# Mutating a nanobody against RNA polymerase subunit sigma-70

Target, RNA polymerase subunit sigma-70 (possibly a single domain): MAKSKEKTADSIKREKKFKQLKADLLNQLERSGNEKSYYVDLINDYMHLYITKTLLQEDINVRGVRVKYDNGGGQCGFKKNDSVEQLLKVNTQMLKILEALEISPDVDDDLEDDEL

Starting nanobody, numbered sequentially along the chain: QVQLVETGGGLVQAGGSLRLSCAASGRTSSIEIMAWFRQAPGTEREFVALIARLGVTLYADSVKGRFVISRDNDKNMAYLQMNSLKSEDTAIYYCGAVDQYNEDFGGLGDDPDYWGQGTQVTVSS

In silico complex, binder last:
């Protein structure tokens, strides 16, 4: 039984893209002069969500947005891939973290108070 | 209030390509998701693709590998590159937009907050 190689949390952490994103976030935090440890914790949370987002996207890439079932007797149907809703929720949470870090300034109507 | 205007529809032969554009105007700073839907005669409107501000993309299984959604956040534009078109892709294509605080939007069967007027795509065999 052959399986294609799949991404894991560990393999994602080793990717150049992952490391560059984390470095960019930490650099922007340093530029803002905001050195409180909870902002670093927020960046760490963002990076964990990035891993989750990547794995959810991979599942959807492999299985699609609706998944087929077949009971072996000719009955088949489709159901929603649960990863779709979870991916959108993770994306929303990642955006909220960026807003809290004040890294995405193009969100004018719903910005929290200026922290800089 | 957000207005959405689609362009780029038309007649194309099977196997051809077409690029749709959606321009958003008005209070666009809160738009999180831009999406494309389509409706063929005698069918319900169906999800085609979406793109979130952070780059998350989703595609209906029927178009995956053939269609590519993209966006330009600075211009408030979304694009749908449609390749390897088939006659079953014939439909009115609608742009949609979802406000970032609409946490009830789950994609596939949910309506966006704003709709465009639609643009006709016709694929001849």
């Amino acid at each position: 039984m052959a399986k294609s190689k799949e991404k894991t949390a560990d393999s994602i952490k080793r990717e150049k893209k992952f490391k560059q994103l984390k470095a960019d976030l930490l650099n922007q935090l340093e530029r803002s002069g905001n050195e409180k440890s909870y902002y670093v914790d927020l960046i760490n949370d963002y990076m964990h969500l990035y891993i989750t987002k990547t794995l959810l996207q991979e599942d959807i890439n492999v299985r699609g947005v609706r998944v087929k079932y077949d009971n072996g007797g000719g009955q088949c149907g489709f159901k929603k891939n649960d990863s779709v809703e979870q991916l959108l929720k993770v994306n929303t949470q990642m955006l909220k973290i960026l807003e809290a870090l004040e890294i995405s300034p193009d969100v004018d109507d719903d910005l929290e108070d200026d922290e800089l | 209030q957000v207005q959405l205007v689609e362009t780029g529809g038309g007649l194309v032969q099977a196997g051809g390509s077409l690029r749709l554009s959606c321009a958003a105007s008005g209070r666009t700073s809160s738009i999180e998701i831009m999406a494309w839907f389509r409706q063929a005669p005698g069918t319900e409107r169906e999800f085609v693709a979406l793109i979130a501000r952070l780059g998350v993309t989703l595609y209906a299984d029927s178009v995956k590998g053939r269609f590519v959604i993209s966006r330009d956040n600075d211009k408030n534009m979304a694009y749908l590159q449609m390749n390897s078109l088939k006659s079953e892709d014939t439909a009115i294509y609608y742009c949609g937009a979802v406000d970032q605080y609409n946490e009830d939007f789950g994609g596939l069967g949910d309506d966006p907050d704003y709709w465009g007027q639609g643009t006709q795509v016709t694929v001849s065999s």

All structures and effects on binding described here were computed, and none was tested experimentally.

## Round 1: Ala52→Gln

Predicted binding dropped sharply with Ala52→Gln in CDR2. The alanine had only grazed target Asn91, and the variant could not be placed reliably on the target. There may have been too little room for a longer side chain.

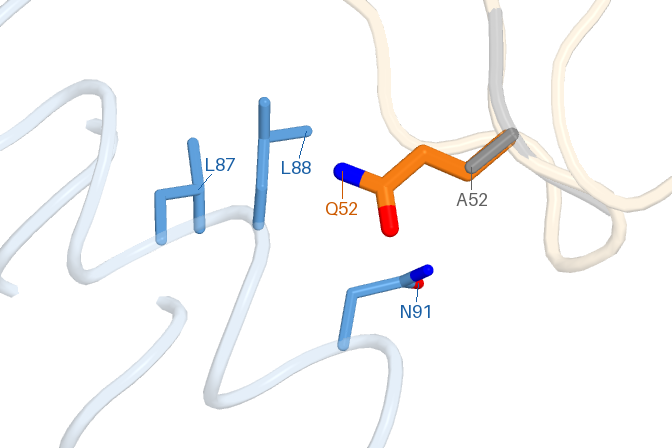
Ala52→Gln overlaid on the parent's pose near target Leu87, Leu88 and Asn91, with the old side chain gray, the new one orange and target residues blue. Throughout, dashed lines are the polar contacts of just the one model drawn; only those that persist from model to model count as bonds in the text.

## Round 2: Ser29→Lys

The Ser29→Lys variant's modeled grip on the target was about as tight as before. Neither residue made a lasting contact from this CDR1 position, so the added charge apparently found no partner. The serine stayed.

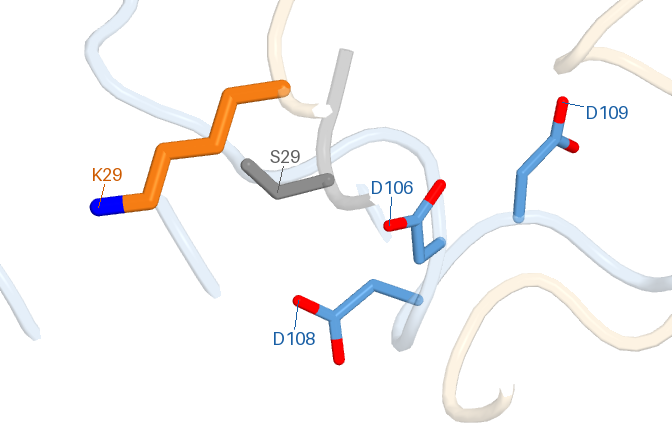
Ser29→Lys with target Asp106, Asp108 and Asp109.

## Round 3: Leu58→Ile

With Leu58→Ile in CDR2, the nanobody was predicted to outrank the parent as a binder. Leucine had rested against target Ile60 and Leu88, whereas isoleucine met Val84, Leu87 and Leu88. Branching closer to the backbone may have suited this hydrophobic patch better. The variant became the parent.

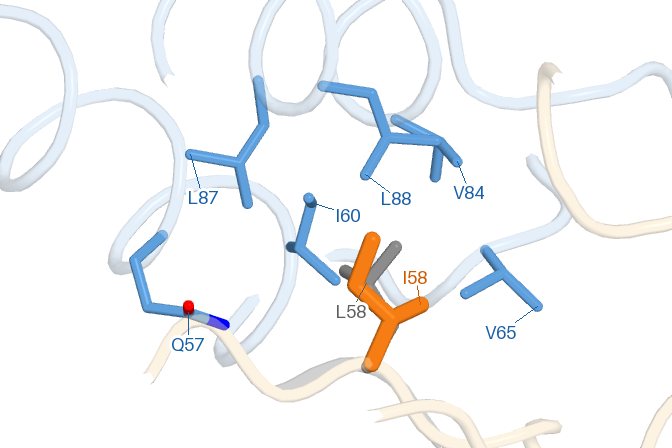
Leu58→Ile among target Ile60, Val84, Leu87, Leu88 and their neighbors.

## Round 4: Gly106→Ser

Gly106→Ser in CDR3 left the nanobody an equally good binder in the model. Glycine had brushed target Val84 and Leu88, and serine added only a faint touch on Lys80, apparently too little to matter. It was not kept.

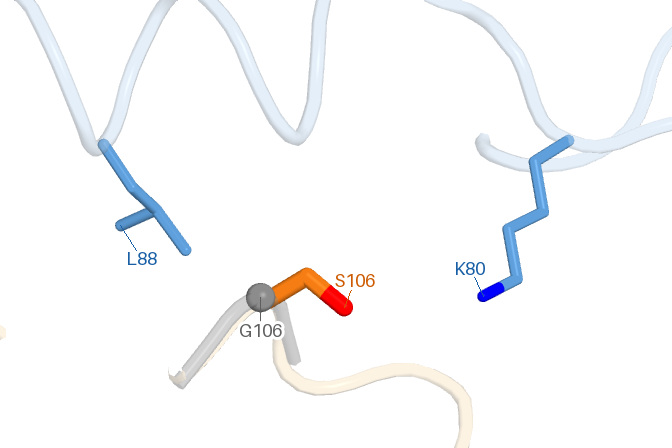
Gly106→Ser beside target Lys80 and Leu88.

## Round 5: Phe105→Asp

Modeling suggested that, upon Phe105→Asp in CDR3, the nanobody lost much of its affinity. The ring had lain against target Leu88, and the variant had no trustworthy bound pose. Aspartate probably removed hydrophobic cover while bringing a negative charge near target Glu85.

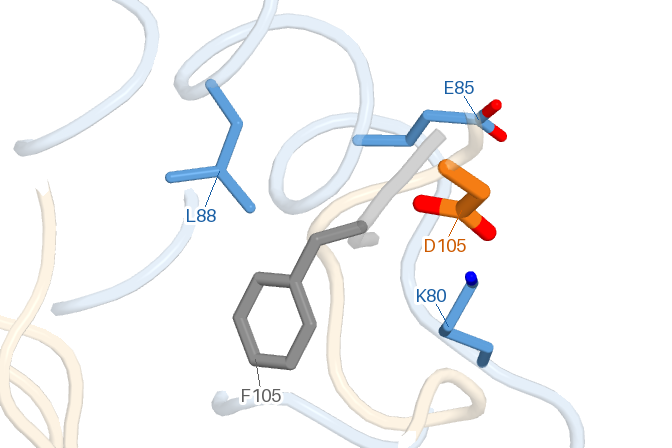
Phe105→Asp overlaid on the parent's pose near target Lys80, Glu85 and Leu88.

## Round 6: Arg53→Glu

With Arg53→Glu in CDR2, predicted binding fell steeply. Arginine had lightly touched target Pro105 and Asp106, while the glutamate variant gave no dependable complex. Reversing the charge beside the target's acidic tail plausibly turned attraction into repulsion.

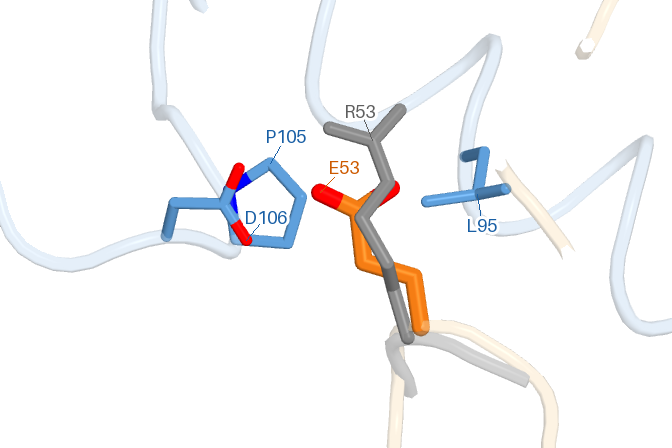
Arg53→Glu overlaid on the parent's pose near target Leu95, Pro105 and Asp106.

## Round 7: Glu103→Leu

The Glu103→Leu variant was expected to hold the target far more loosely than the parent. This CDR3 glutamate had leaned on target Thr92 and formed a salt bridge with Lys96. Leucine cannot pair with a charge, which may explain why the variant's placement became uncertain.

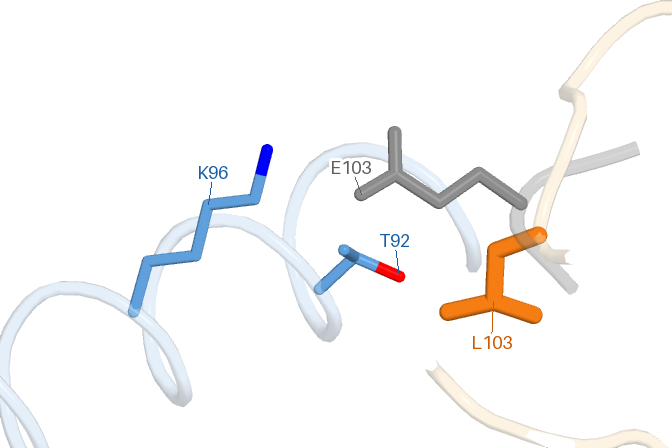
Glu103→Leu with target Thr92 and Lys96.

## Round 8: Tyr59→His

With Tyr59→His in CDR2, the nanobody's predicted binding ranked alongside the parent's. Both rings only skimmed target Val65, so the smaller one seemed to give up little. The tyrosine was retained.

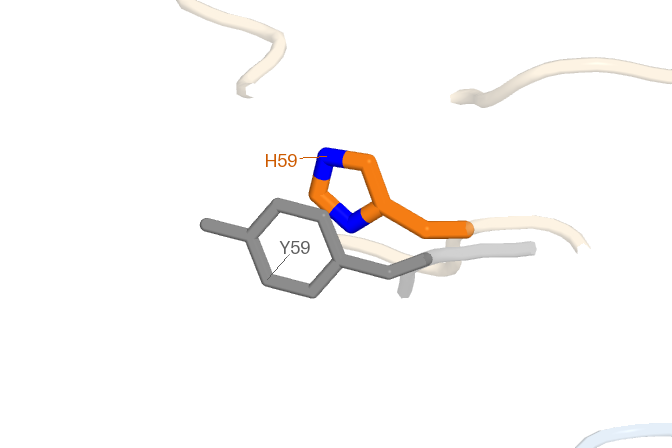
Tyr59→His, with no target residue near enough to be drawn.

## Round 9: Ile58→Arg

Ile58→Arg made the nanobody a much weaker binder in the prediction. Isoleucine had nestled against target Val84, Leu87 and Leu88, and with arginine no convincing pose emerged. A long, charged side chain was probably a poor fit for a patch that had accepted both leucine and isoleucine.

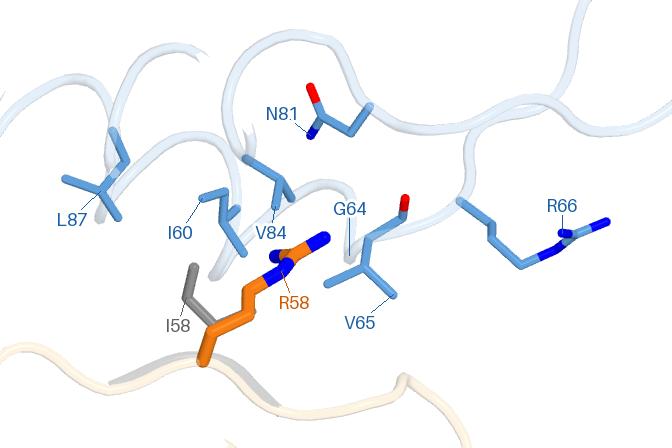
Ile58→Arg overlaid on the parent's pose near target Ile60, Val65, Arg66, Val84 and Leu87.

## Round 10: Gly107→Glu

Modeling indicated that the nanobody gained affinity upon Gly107→Glu in CDR3. Glycine had just reached target Leu88. Glutamate formed a salt bridge with target Lys80, which apparently outweighed its closeness to the like-charged Glu85.

Other contacts shifted too. Binder Leu54 gained a backbone hydrogen bond to target Lys53, binder Leu108 moved from target Lys80 to Val84, and binder Ile58 lost touch with target Leu88. The mutation was carried forward.

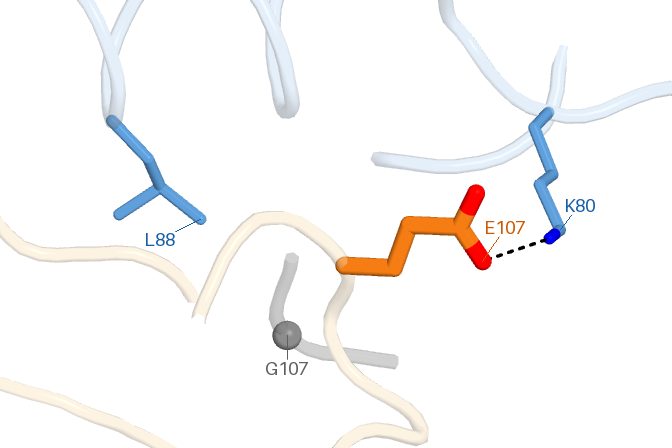
Gly107→Glu beside target Lys80 and Leu88.

## Round 11: Leu54→Gly

Computed binding went down heavily with Leu54→Gly in CDR2. The backbone hydrogen bond to target Lys53 survived, but the side-chain contacts with Met94 and Leu95 vanished, and binder Arg53 lost its hold on target Pro105 and its salt bridge with Asp106. New contacts from binder Glu32 to target Thr92 and from binder Ile58 to target Val84 did not compensate. The leucine likely served as a hydrophobic anchor for the loop.

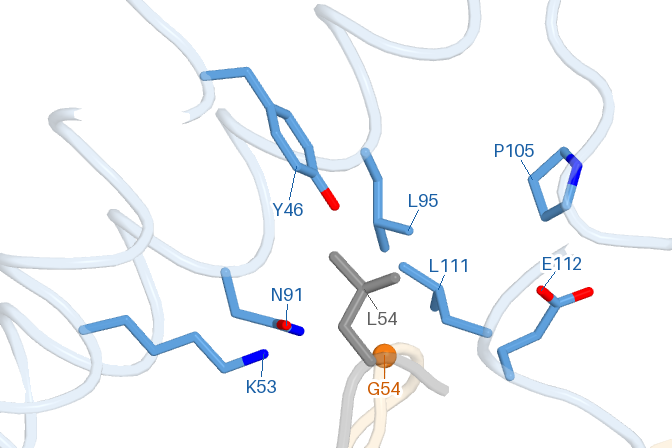
Leu54→Gly amid target residues including Tyr46, Lys53, Asn91, Leu95 and Pro105.

## Round 12: Gly106→Met

The Gly106→Met variant's predicted grip was no tighter or looser than the parent's. Where glycine had grazed target Glu85 and Leu88, methionine lay against Glu85 and Lys89. Binder Glu107 no longer sat close to target Glu85, but binder Phe105 lost contact with target Leu88. Gains and losses may have canceled, and the glycine stayed.

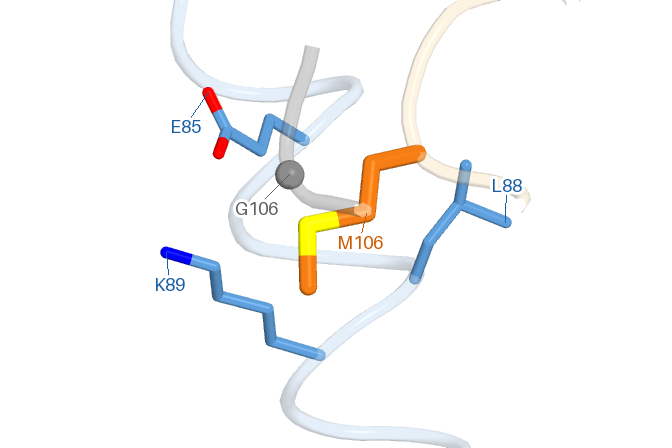
Gly106→Met with target Glu85, Leu88 and Lys89.

## Round 13: Ile33→Arg

With Ile33→Arg in CDR1, the nanobody fell far below the parent in predicted binding. Arginine pressed on target Leu88, which isoleucine had only brushed. Binder Arg53 lost its salt bridge with target Asp106, and binder Lys64 its hydrogen bond to the backbone of target Ile60. Although binder Glu107 moved clear of target Glu85, a bulky charge against a leucine probably unsettled the wider interface.

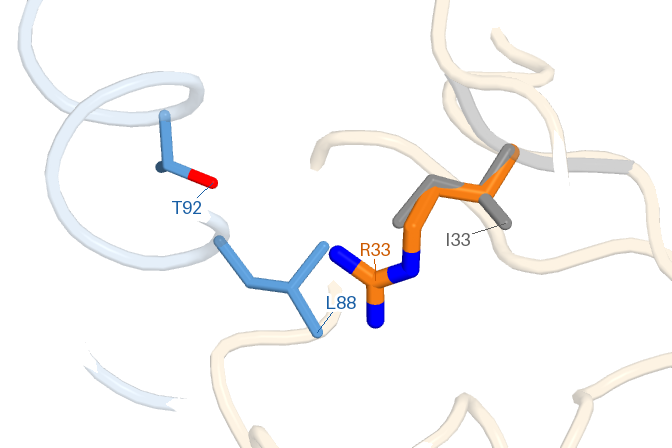
Ile33→Arg beside target Leu88 and Thr92.

## Round 14: Tyr59→Trp

Tyr59→Trp left the nanobody a weaker binder by prediction. Tryptophan kept the tyrosine's faint contact with target Val65 and added another with Asn61. These contacts did not explain the loss, though the larger ring may have been harder to accommodate than tyrosine or histidine.

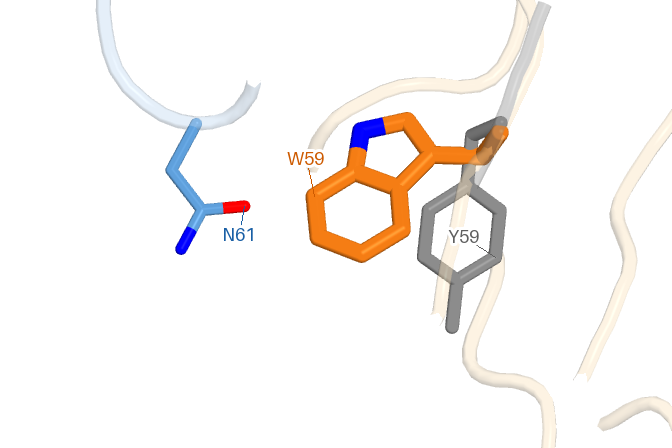
Tyr59→Trp near target Asn61.

## Round 15: Gly106→Asn

Upon Gly106→Asn, the nanobody's modeled affinity rose. Asparagine settled against target Lys89 in place of glycine's slight contacts with Glu85 and Leu88, while binder Lys64 lost its hydrogen bond to the backbone of target Ile60. Methionine had reached Lys89 without benefit, so that contact alone was not the explanation. A compact amide may have suited the charged surroundings or the loop's shape better. This variant became the parent.

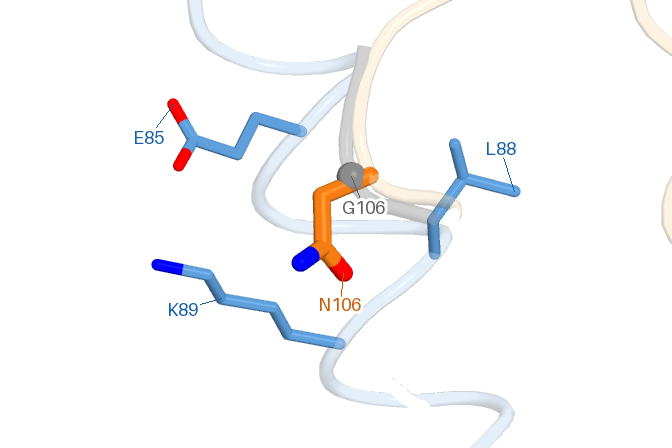
Gly106→Asn with target Glu85, Leu88 and Lys89.

## Round 16: Glu32→Asp

Predicted binding went up with Glu32→Asp in CDR1. Both acids hydrogen-bonded to target Asn91 and rested against Leu95, so the contacts did not reveal the cause. The shorter side chain may have held the same bond with less loss of flexibility. The aspartate was kept.

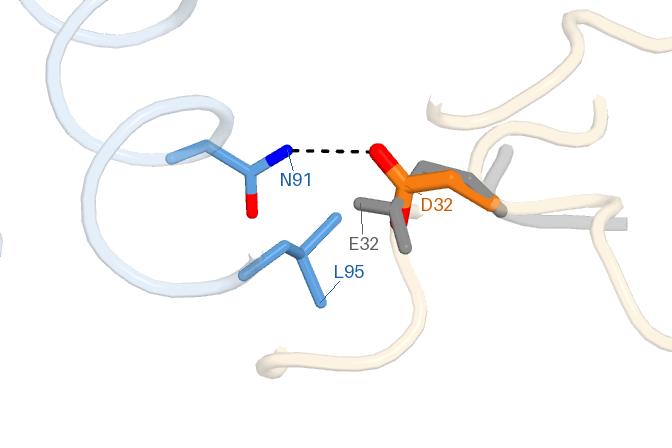
Glu32→Asp beside target Asn91 and Leu95.

## Round 17: Tyr101→Ile

The Tyr101→Ile variant was predicted to grip about as firmly as the parent. This CDR3 tyrosine had lain against target Glu99 and hydrogen-bonded to it, whereas isoleucine made no persistent contact. Binder Glu103 gained close contact with target Lys96, so the loss was either minor or offset. The tyrosine remained.

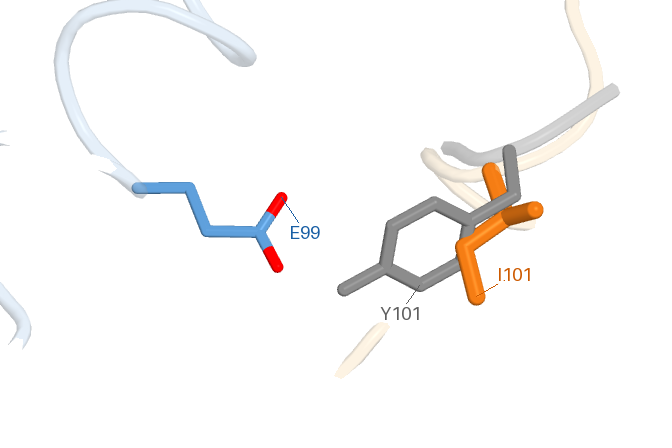
Tyr101→Ile near target Glu99.

## Round 18: Asp32→Met

With Asp32→Met, the nanobody's expected binding ranked below the parent's. Methionine kept the contact with target Leu95 and added Thr92, and binder Phe105 returned to target Leu88. However, the hydrogen bond to target Asn91, made by both aspartate and glutamate, was gone. That bond appeared to be worth more than the extra nonpolar contact.

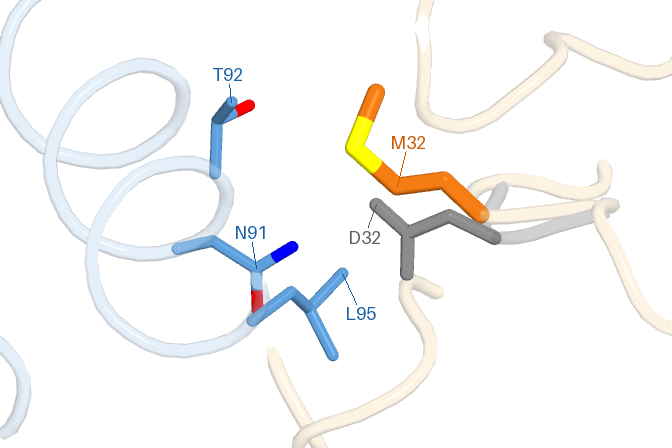
Asp32→Met with target Asn91, Thr92 and Leu95.

## The final design

The best design came from round 16 and carried Glu32→Asp, Leu58→Ile, Gly106→Asn and Gly107→Glu. It was predicted to bind far better than the starting nanobody, and its interface was modeled with confidence.

Final sequence: QVQLVETGGGLVQAGGSLRLSCAASGRTSSIDIMAWFRQAPGTEREFVALIARLGVTIYADSVKGRFVISRDNDKNMAYLQMNSLKSEDTAIYYCGAVDQYNEDFNELGDDPDYWGQGTQVTVSS

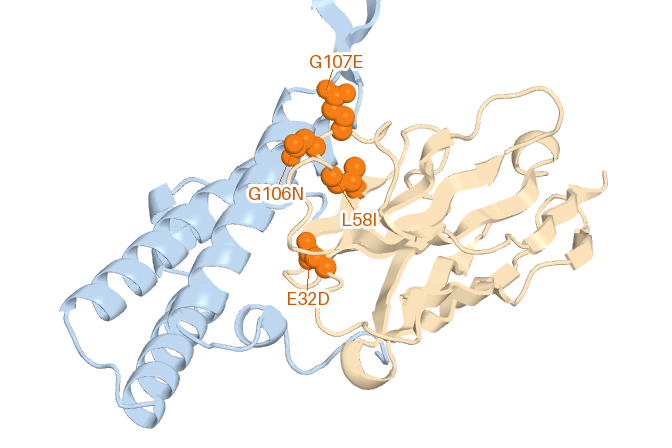
The whole final complex, with the target pale blue, the binder pale orange and the side chains that differ from the start as orange spheres.

## What the predictions favor for this target

The predictions favored aliphatic CDR2 side chains against the target's hydrophobic helical surface. In the final model, binder Leu54 covered target Met94 and Leu95, and binder Ile58, preferred over leucine, met target Ile60 and Leu87. Binder Phe105 also seemed important, although its contact with target Leu88 came and went and only aspartate was tried in its place.

Around this core, the models favored matched polar partners: acids at binder positions 103 and 107 for target Lys96 and Lys80, a short acid at binder position 32 for target Asn91, and binder Arg53 rather than an acid near target Pro105 and Asp106. At binder position 106, asparagine beside target Lys89 did better than glycine, serine or methionine.

Several contacts were never probed by mutation. Binder Val56 lay against target Lys53, Leu87 and Asn91, and binder Leu108 against target Val65 and Val84. Hydrogen bonds linked binder Thr57, Asp61, Lys64 and Asn73 to target Gln57, the Val65–Arg66 backbone, Asn61 and Asp106, respectively.

Binder positions 29 and 101 tolerated the substitutions tried, and position 59 accepted histidine but not tryptophan. The predictions argued against glutamine in place of the small Ala52, against removing the Leu54 side chain, against charges at binder positions 33, 58 and 105, and against trading the acids at 32 and 103 for nonpolar residues.